The target was the zinc finger CHC2-type domain-containing protein from a Gammaproteobacteria bacterium.

Target sequence: MSLAPIPQEFINELLARVDIVQLIDARVPLRKKGKNYIACCPFHAEKTPSFTVTPEKQFYYCFGCSVGGNALSFLMEYEKLSFVEAVYTSSATSKTSRI

Starting minibinder, 75 residues: PRMLRVERLSEERYRVVVEQAGKVYEDIVTLTRLEPGGPVSSVKPENVPKELTVDERMDYASFLFNFLQELVRQQ

Predicted complex (target, then binder):
């Protein structure tokens, strides 16, 4: 149940402090490949890893099924969360250790 | 990358013309929402140029996401 609109400034700040790599790795184990991270895509069936996460852009993209998005996109798509739920989850989620 | 043209085909589909790495590409991009009328949750370009490097393709996809998300938000 939503009480008020979430300000865009708050969303921007949240995205600036969330690490998409840690957030995704907690749910889908990633391997480092160069400056990026890879895994088999959680959104379509495949055996060859084509799901790529770039820390530089804080963005994921799958070269197999072409889906892409930011940290909130991932939570909404992977955990089937509403936008408000994804914002809450990203604010409250503990980050995993870095490699 | 840089947007040269954008044309809305439907609520969720856009034709784009993008300059990337000195070349011009045309693509169809589908936006996904989890709820009708809700925020864009993801982007799906149909024809990411295969001759681009991994980094250039990441730039291309992230550019499309950010541009189209903002375009839709303003409408």
């Amino acid at each position: 149940m939503s009480l008020a609109p979430i300000p865009q400034e708050f969303i921007n700040e949240l995205l600036a402090r969330v690490d998409i790599v840690q957030l995704i790795d907690a749910r889908v184990p990633l391997r480092k490949k160069g400056k990026n991270y890879i895994a088999c895509c959680p959104f379509h069936a495949e055996k060859t890893p084509s799901f790529t996460v770039t820390p530089e852009k804080q963005f994921y993209y799958c070269f197999g099924c072409s889906v892409g998005g930011n940290a909130l996109s991932f939570l909404m798509e992977y955990e089937k969360l509403s936008f408000v739920e994804a914002v809450y989850t990203s604010s409250a989620t503990s980050k995993t250790s870095r490699i | 990358p840089r947007m040269l043209r954008v044309e809305r085909l439907s609520e969720e589909r856009y034709r784009v013309v993008v300059e990337q790495a000195g070349k011009v590409y045309e693509d169809i991009v589908t936006l996904t929402r989890l709820e009708p009328g809700g925020p864009v949750s993801s982007v799906k370009p149909e024809n990411v140029p295969k001759e681009l490097t991994v980094d250039e393709r990441m730039d291309y996809a992230s550019f499309l996401f950010n541009f189209l998300q903002e375009l839709v938000r303003q409408q």

All structures and binding effects described here came from computation, not measurement.

The first candidate carried the binder substitution I28V, and in predicted standing it matched the reference, meaning the best design so far, here the starting one. Position 28 lay in the binder's third strand, where neither isoleucine nor the smaller valine kept up any contact with the target. The substitution was not retained.

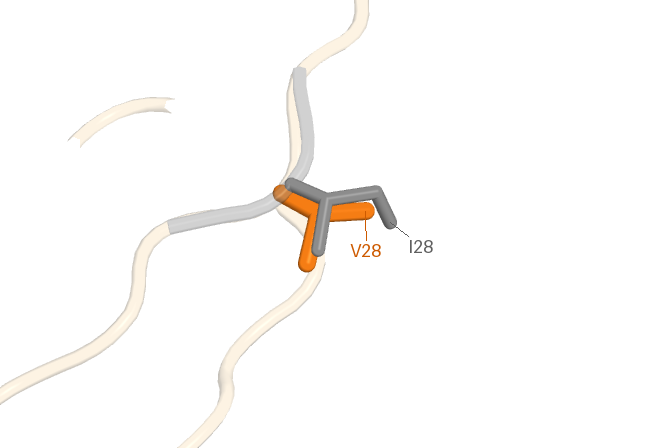
I28V, with the old side chain in gray and the new one in orange; target residues, blue in the close-ups, are too distant to appear here. The close-ups each come from a single predicted structure, whose polar contacts are dashed; the text goes by what most predictions agree on, which may be fewer bonds.

Looking at A61Q, the predicted binding verdict was strongly unfavorable. A61, in the binder's helix, sat against the target's aromatic F59 and Y61. Glutamine kept those contacts and added a hydrogen bond to the backbone of target S66, but binder V43 lost its backbone hydrogen bond and packing with target G68, and binder P45 left target Y61. The longer side chain probably pushed the binder's fourth strand off the target.

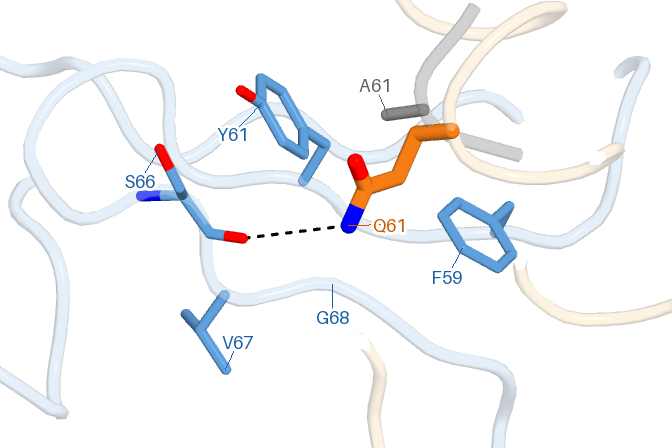
A61Q beside target F59, Y61, S66, V67 and G68.

What V43F did was leave predicted affinity about unchanged. Binder V43, in the fourth strand, rested on target G68 and shared a backbone hydrogen bond with it. Phenylalanine preserved both and also reached target F59, while binder S41 lost its hydrogen bond to target E77. The site apparently had room for a ring without rewarding one, and the reference stayed.

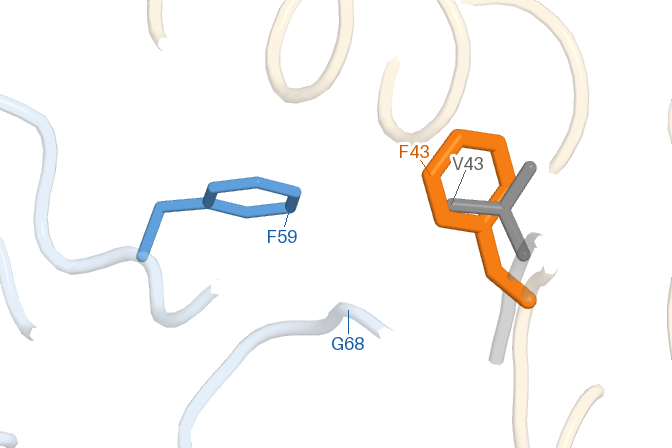
V43F with target F59 and G68.

Set against the reference, the D59Y candidate was predicted to underperform. D59, on the binder's helix, lay against target K57 and formed a salt bridge with it. Tyrosine kept the contact but not the charge pairing, and binder D55 gained a hydrogen bond to target N36. The contacts alone could not say whether the missing charge or the bulky ring was responsible.

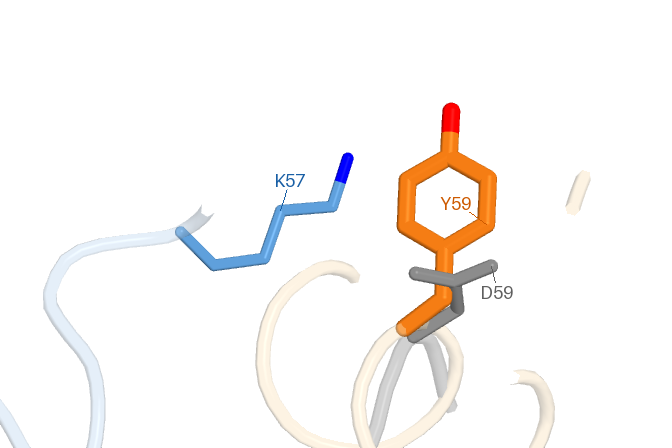
D59Y next to target K57.

For D59Q, the computed verdict was neutral, and the aspartate stayed. Glutamine also touched target K57 without forming a salt bridge. That suggested the bridge was dispensable, and that tyrosine had fared worse because a large aromatic ring suited this spot less well than a flexible polar side chain.

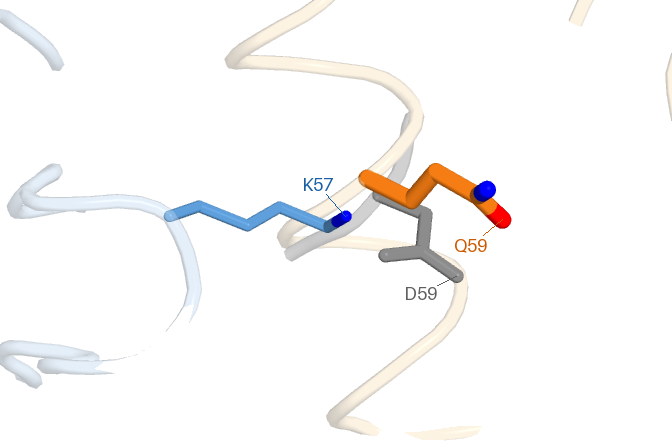
D59Q next to target K57.

The effect of T32E was to keep modelled affinity roughly where it had been. Binder T32, in the third strand, only grazed target E77, as did the glutamate. The like charges were presumably too loosely associated to matter, and the substitution was dropped.

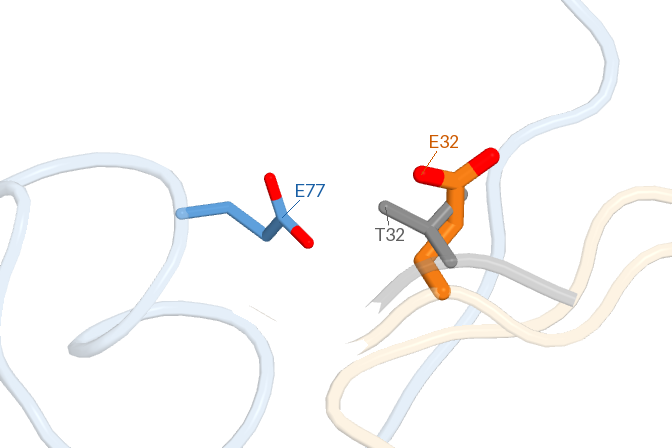
T32E near target E77.

With D55Y, the predicted standing was below the reference. D55, early in the binder's helix, formed a salt bridge with K35 in a target loop. Tyrosine gave that up and merely brushed target N36. Binder S42 also lost its hydrogen bond to target E77, and binder P45 its contact with target Y61. A neutral ring seemed a poor replacement for a carboxylate facing this lysine.

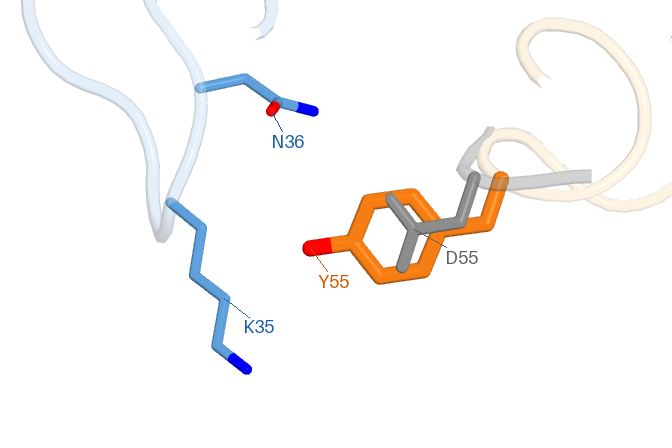
D55Y with target K35 and N36.

Looking at V40A and V43L together, the predicted verdict was strongly favorable, and this candidate became the reference. In the binder's loop, V40 had lightly touched target M76, and alanine lightly touched both S73 and M76. Leucine at binder position 43 kept the backbone hydrogen bond to target G68 but no longer packed against it. Binder S41 lost its backbone hydrogen bond to target S73, and binder S42 its hydrogen bond to target E77. These contacts did not explain so large a gain, and neither substitution could be credited alone.

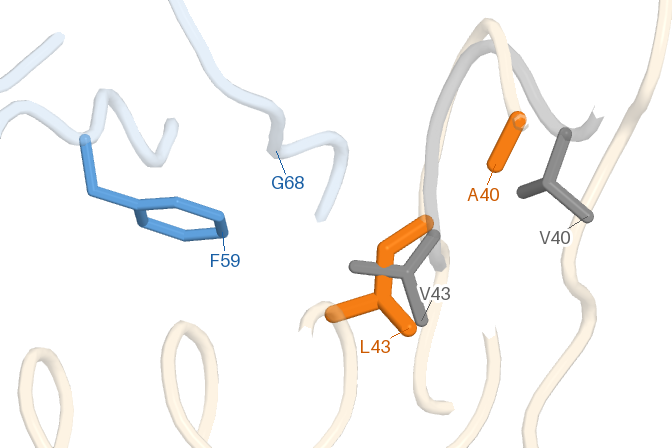
V43L and V40A, with target F59 and G68.

What V48I did was hold predicted affinity about level. Binder V48, in a loop, was at the fringe of target Y61, and the longer isoleucine settled against the ring. The extra hydrophobic contact brought no evident benefit and was not carried forward.

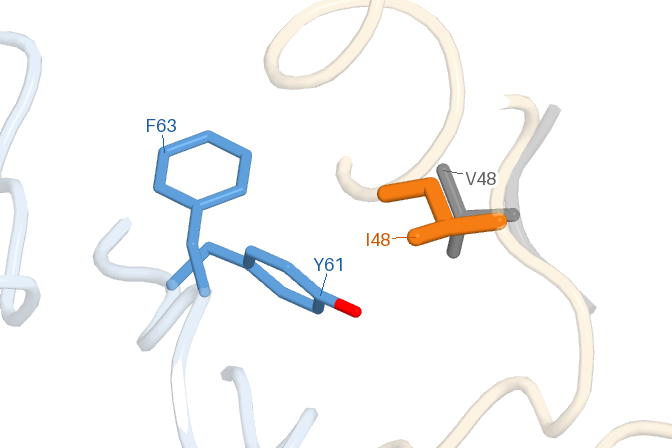
V48I with target Y61 and F63.

The candidate pairing S42K with P45I was predicted to underperform the reference. Both sites were in the binder's fourth strand. S42 had touched target E77, and lysine touched both V67 and E77 but formed no salt bridge. P45 had rested on target Y61 and S66. Isoleucine, which unlike proline has a backbone NH, stayed on Y61 and hydrogen bonded to S66 through its backbone. Binder S41 lost contact with target E77. Losing proline's rigidity might have been the cost, but the substitutions were not tested separately.

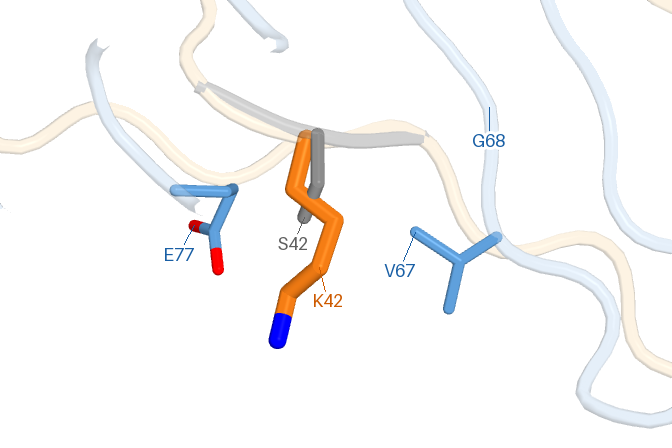
S42K with target V67, G68 and E77.

For D55A, the computed binding verdict was unfavorable. Alanine removed the binder's salt bridge to target K35 and made no lasting contact in its place. Since a small and a large neutral residue had now both done worse here, the likeliest reading was that the charge pairing itself mattered.

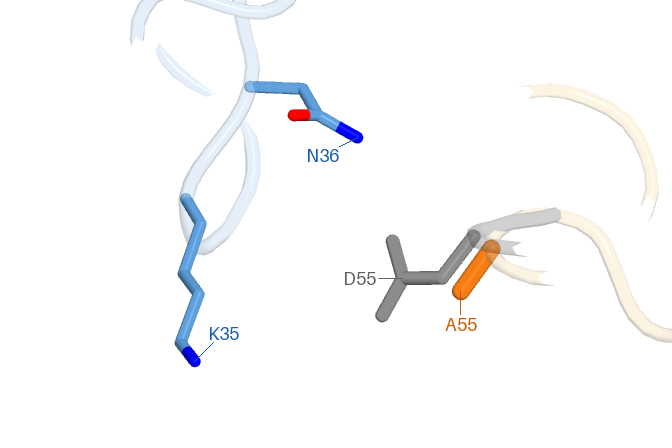
D55A with target K35 and N36.

The effect of Q69N was to lower predicted affinity. Q69, further along the binder's helix, only just reached target N70, and the shorter asparagine had no persistent contact. So light a touch hardly accounted for the drop, and asparagine's weaker preference for helices may have contributed.

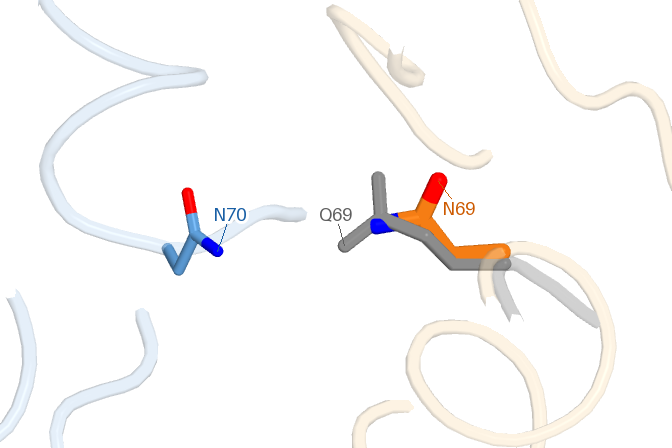
Q69N near target N70.

With D55A and F65Q combined, the predicted standing was far below the reference. Binder position 55 again lost its salt bridge to target K35, with alanine only skimming target K57. F65, in the binder's helix, had lain against target F59, G69 and N70. Glutamine kept F59 and G69 and hydrogen bonded to target S73. Meanwhile binder P45 came away from target Y61, and binder M58 from target T52 and T54. D55A alone had cost less, which suggested that trading the aromatic ring for a polar amide did additional harm.

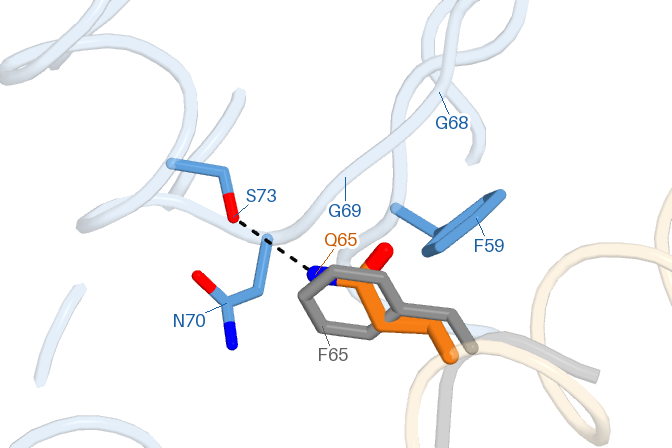
F65Q among target F59, G68, G69, N70 and S73.

Looking at R57V, the predicted verdict was favorable, and the candidate became the reference. R57, on the binder's helix, had leaned on target F63. Valine contacted both Y61 and F63, and the neighboring binder M58 gained contact with target Y60. A compact hydrophobic side chain plausibly fitted this aromatic patch better than a long, charged one.

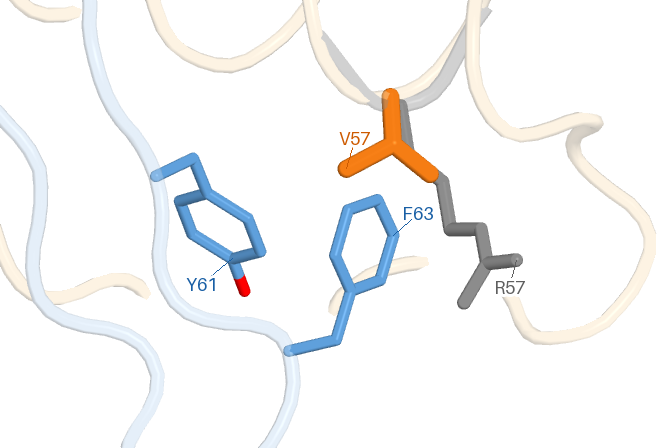
R57V against target Y61 and F63.

What S41Y did was raise predicted affinity, so it too was carried forward. S41, in the binder's fourth strand, had touched target M76 and E77 and hydrogen bonded to E77. Tyrosine gave these up, and its backbone regained the hydrogen bond to target S73. Binder S42 left target E77, while binder L34 gained contacts with target S73 and E77, and binder E35 with target M76. The benefit therefore seemed to come from the adjacent binder loop settling onto the target's helix, more than from any contact of the ring.

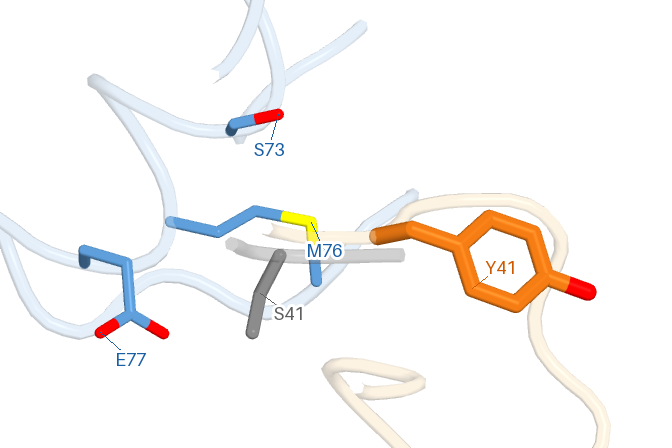
S41Y with target S73, M76 and E77.

The candidate with K44R and A61S matched the reference in predicted standing and was not adopted. In the binder's fourth strand, K44 touched target S66, and arginine extended that to V67. Serine at binder position 61 kept alanine's contacts with target F59 and Y61. Alongside the glutamine result, this suggested that small size was what position 61 needed, though opposing effects within the pair could not be excluded.

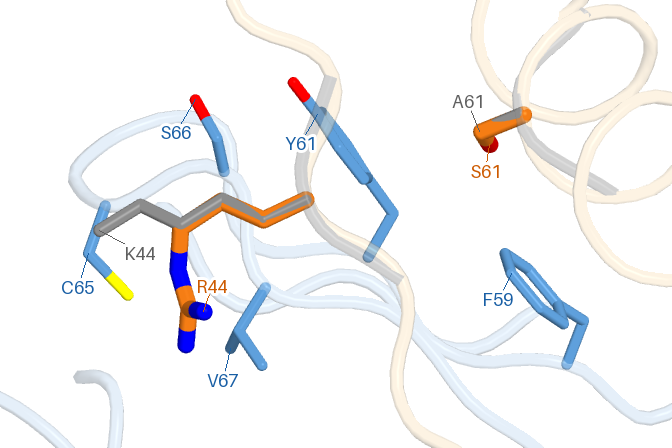
K44R and A61S with target F59, Y61, C65, S66 and V67.

For A40V with L43V, the computed verdict was neutral, leaving the reference in place. The pair restored the binder's original valines. A40 by now rested on target M76 and F83, and valine added L72 and S73. V43 kept the backbone hydrogen bond to target G68 and packed against F59 and G68. Binder P45 lost target S66, and binder M58 lost target Y60. The earlier advantage of alanine and leucine thus appeared to depend on context, and was no longer evident with V57 and Y41 present.

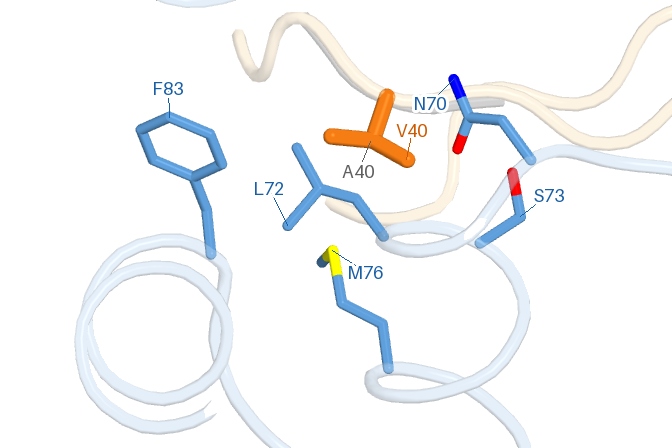
A40V with target N70, L72, S73, M76 and F83.

The best design overall carried V40A, S41Y, V43L and R57V. It was predicted to bind far better than the starting design, and its interface was modelled with confidence.

Final sequence: PRMLRVERLSEERYRVVVEQAGKVYEDIVTLTRLEPGGPAYSLKPENVPKELTVDEVMDYASFLFNFLQELVRQQ

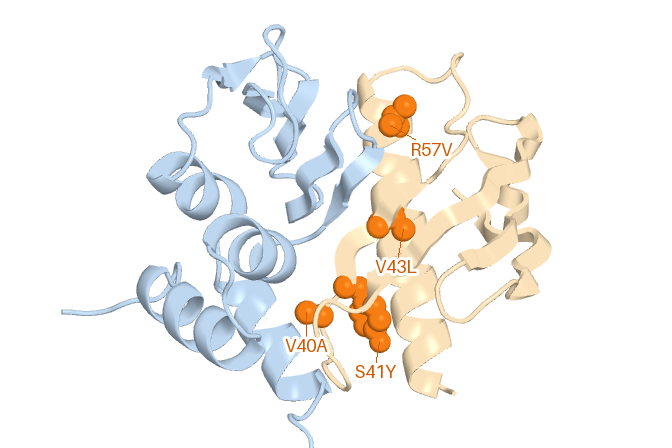
The final complex, with the target in pale blue, the binder in pale orange and the side chains that differ from the start as orange spheres.

Taken together, the predictions favored a binder helix that covered the target's aromatic F59, Y61 and F63 with nonpolar side chains: a compact valine at 57, methionine at 58 (never varied), a small residue at 61 and phenylalanine at 65. At the edges of that patch they favored aspartate at binder position 55, facing target K35, and glutamine over asparagine at 69. Binder position 59 accepted aspartate or glutamine beside target K57.

Along the binder's fourth strand, the best models kept the backbone hydrogen bond from position 43 to target G68, which valine, leucine and phenylalanine all supported, and kept P45 against target Y61. Tyrosine was favored at binder position 41, with its backbone bonded to target S73 and the nearby loop spread over target M76, E77 and F83.

The predictions argued against a long side chain at binder position 61, a neutral residue at 55, tyrosine at 59, the S42K and P45I pair, and probably a polar replacement for F65. A new hydrogen bond was not enough to rescue a candidate that lost existing packing or backbone pairing.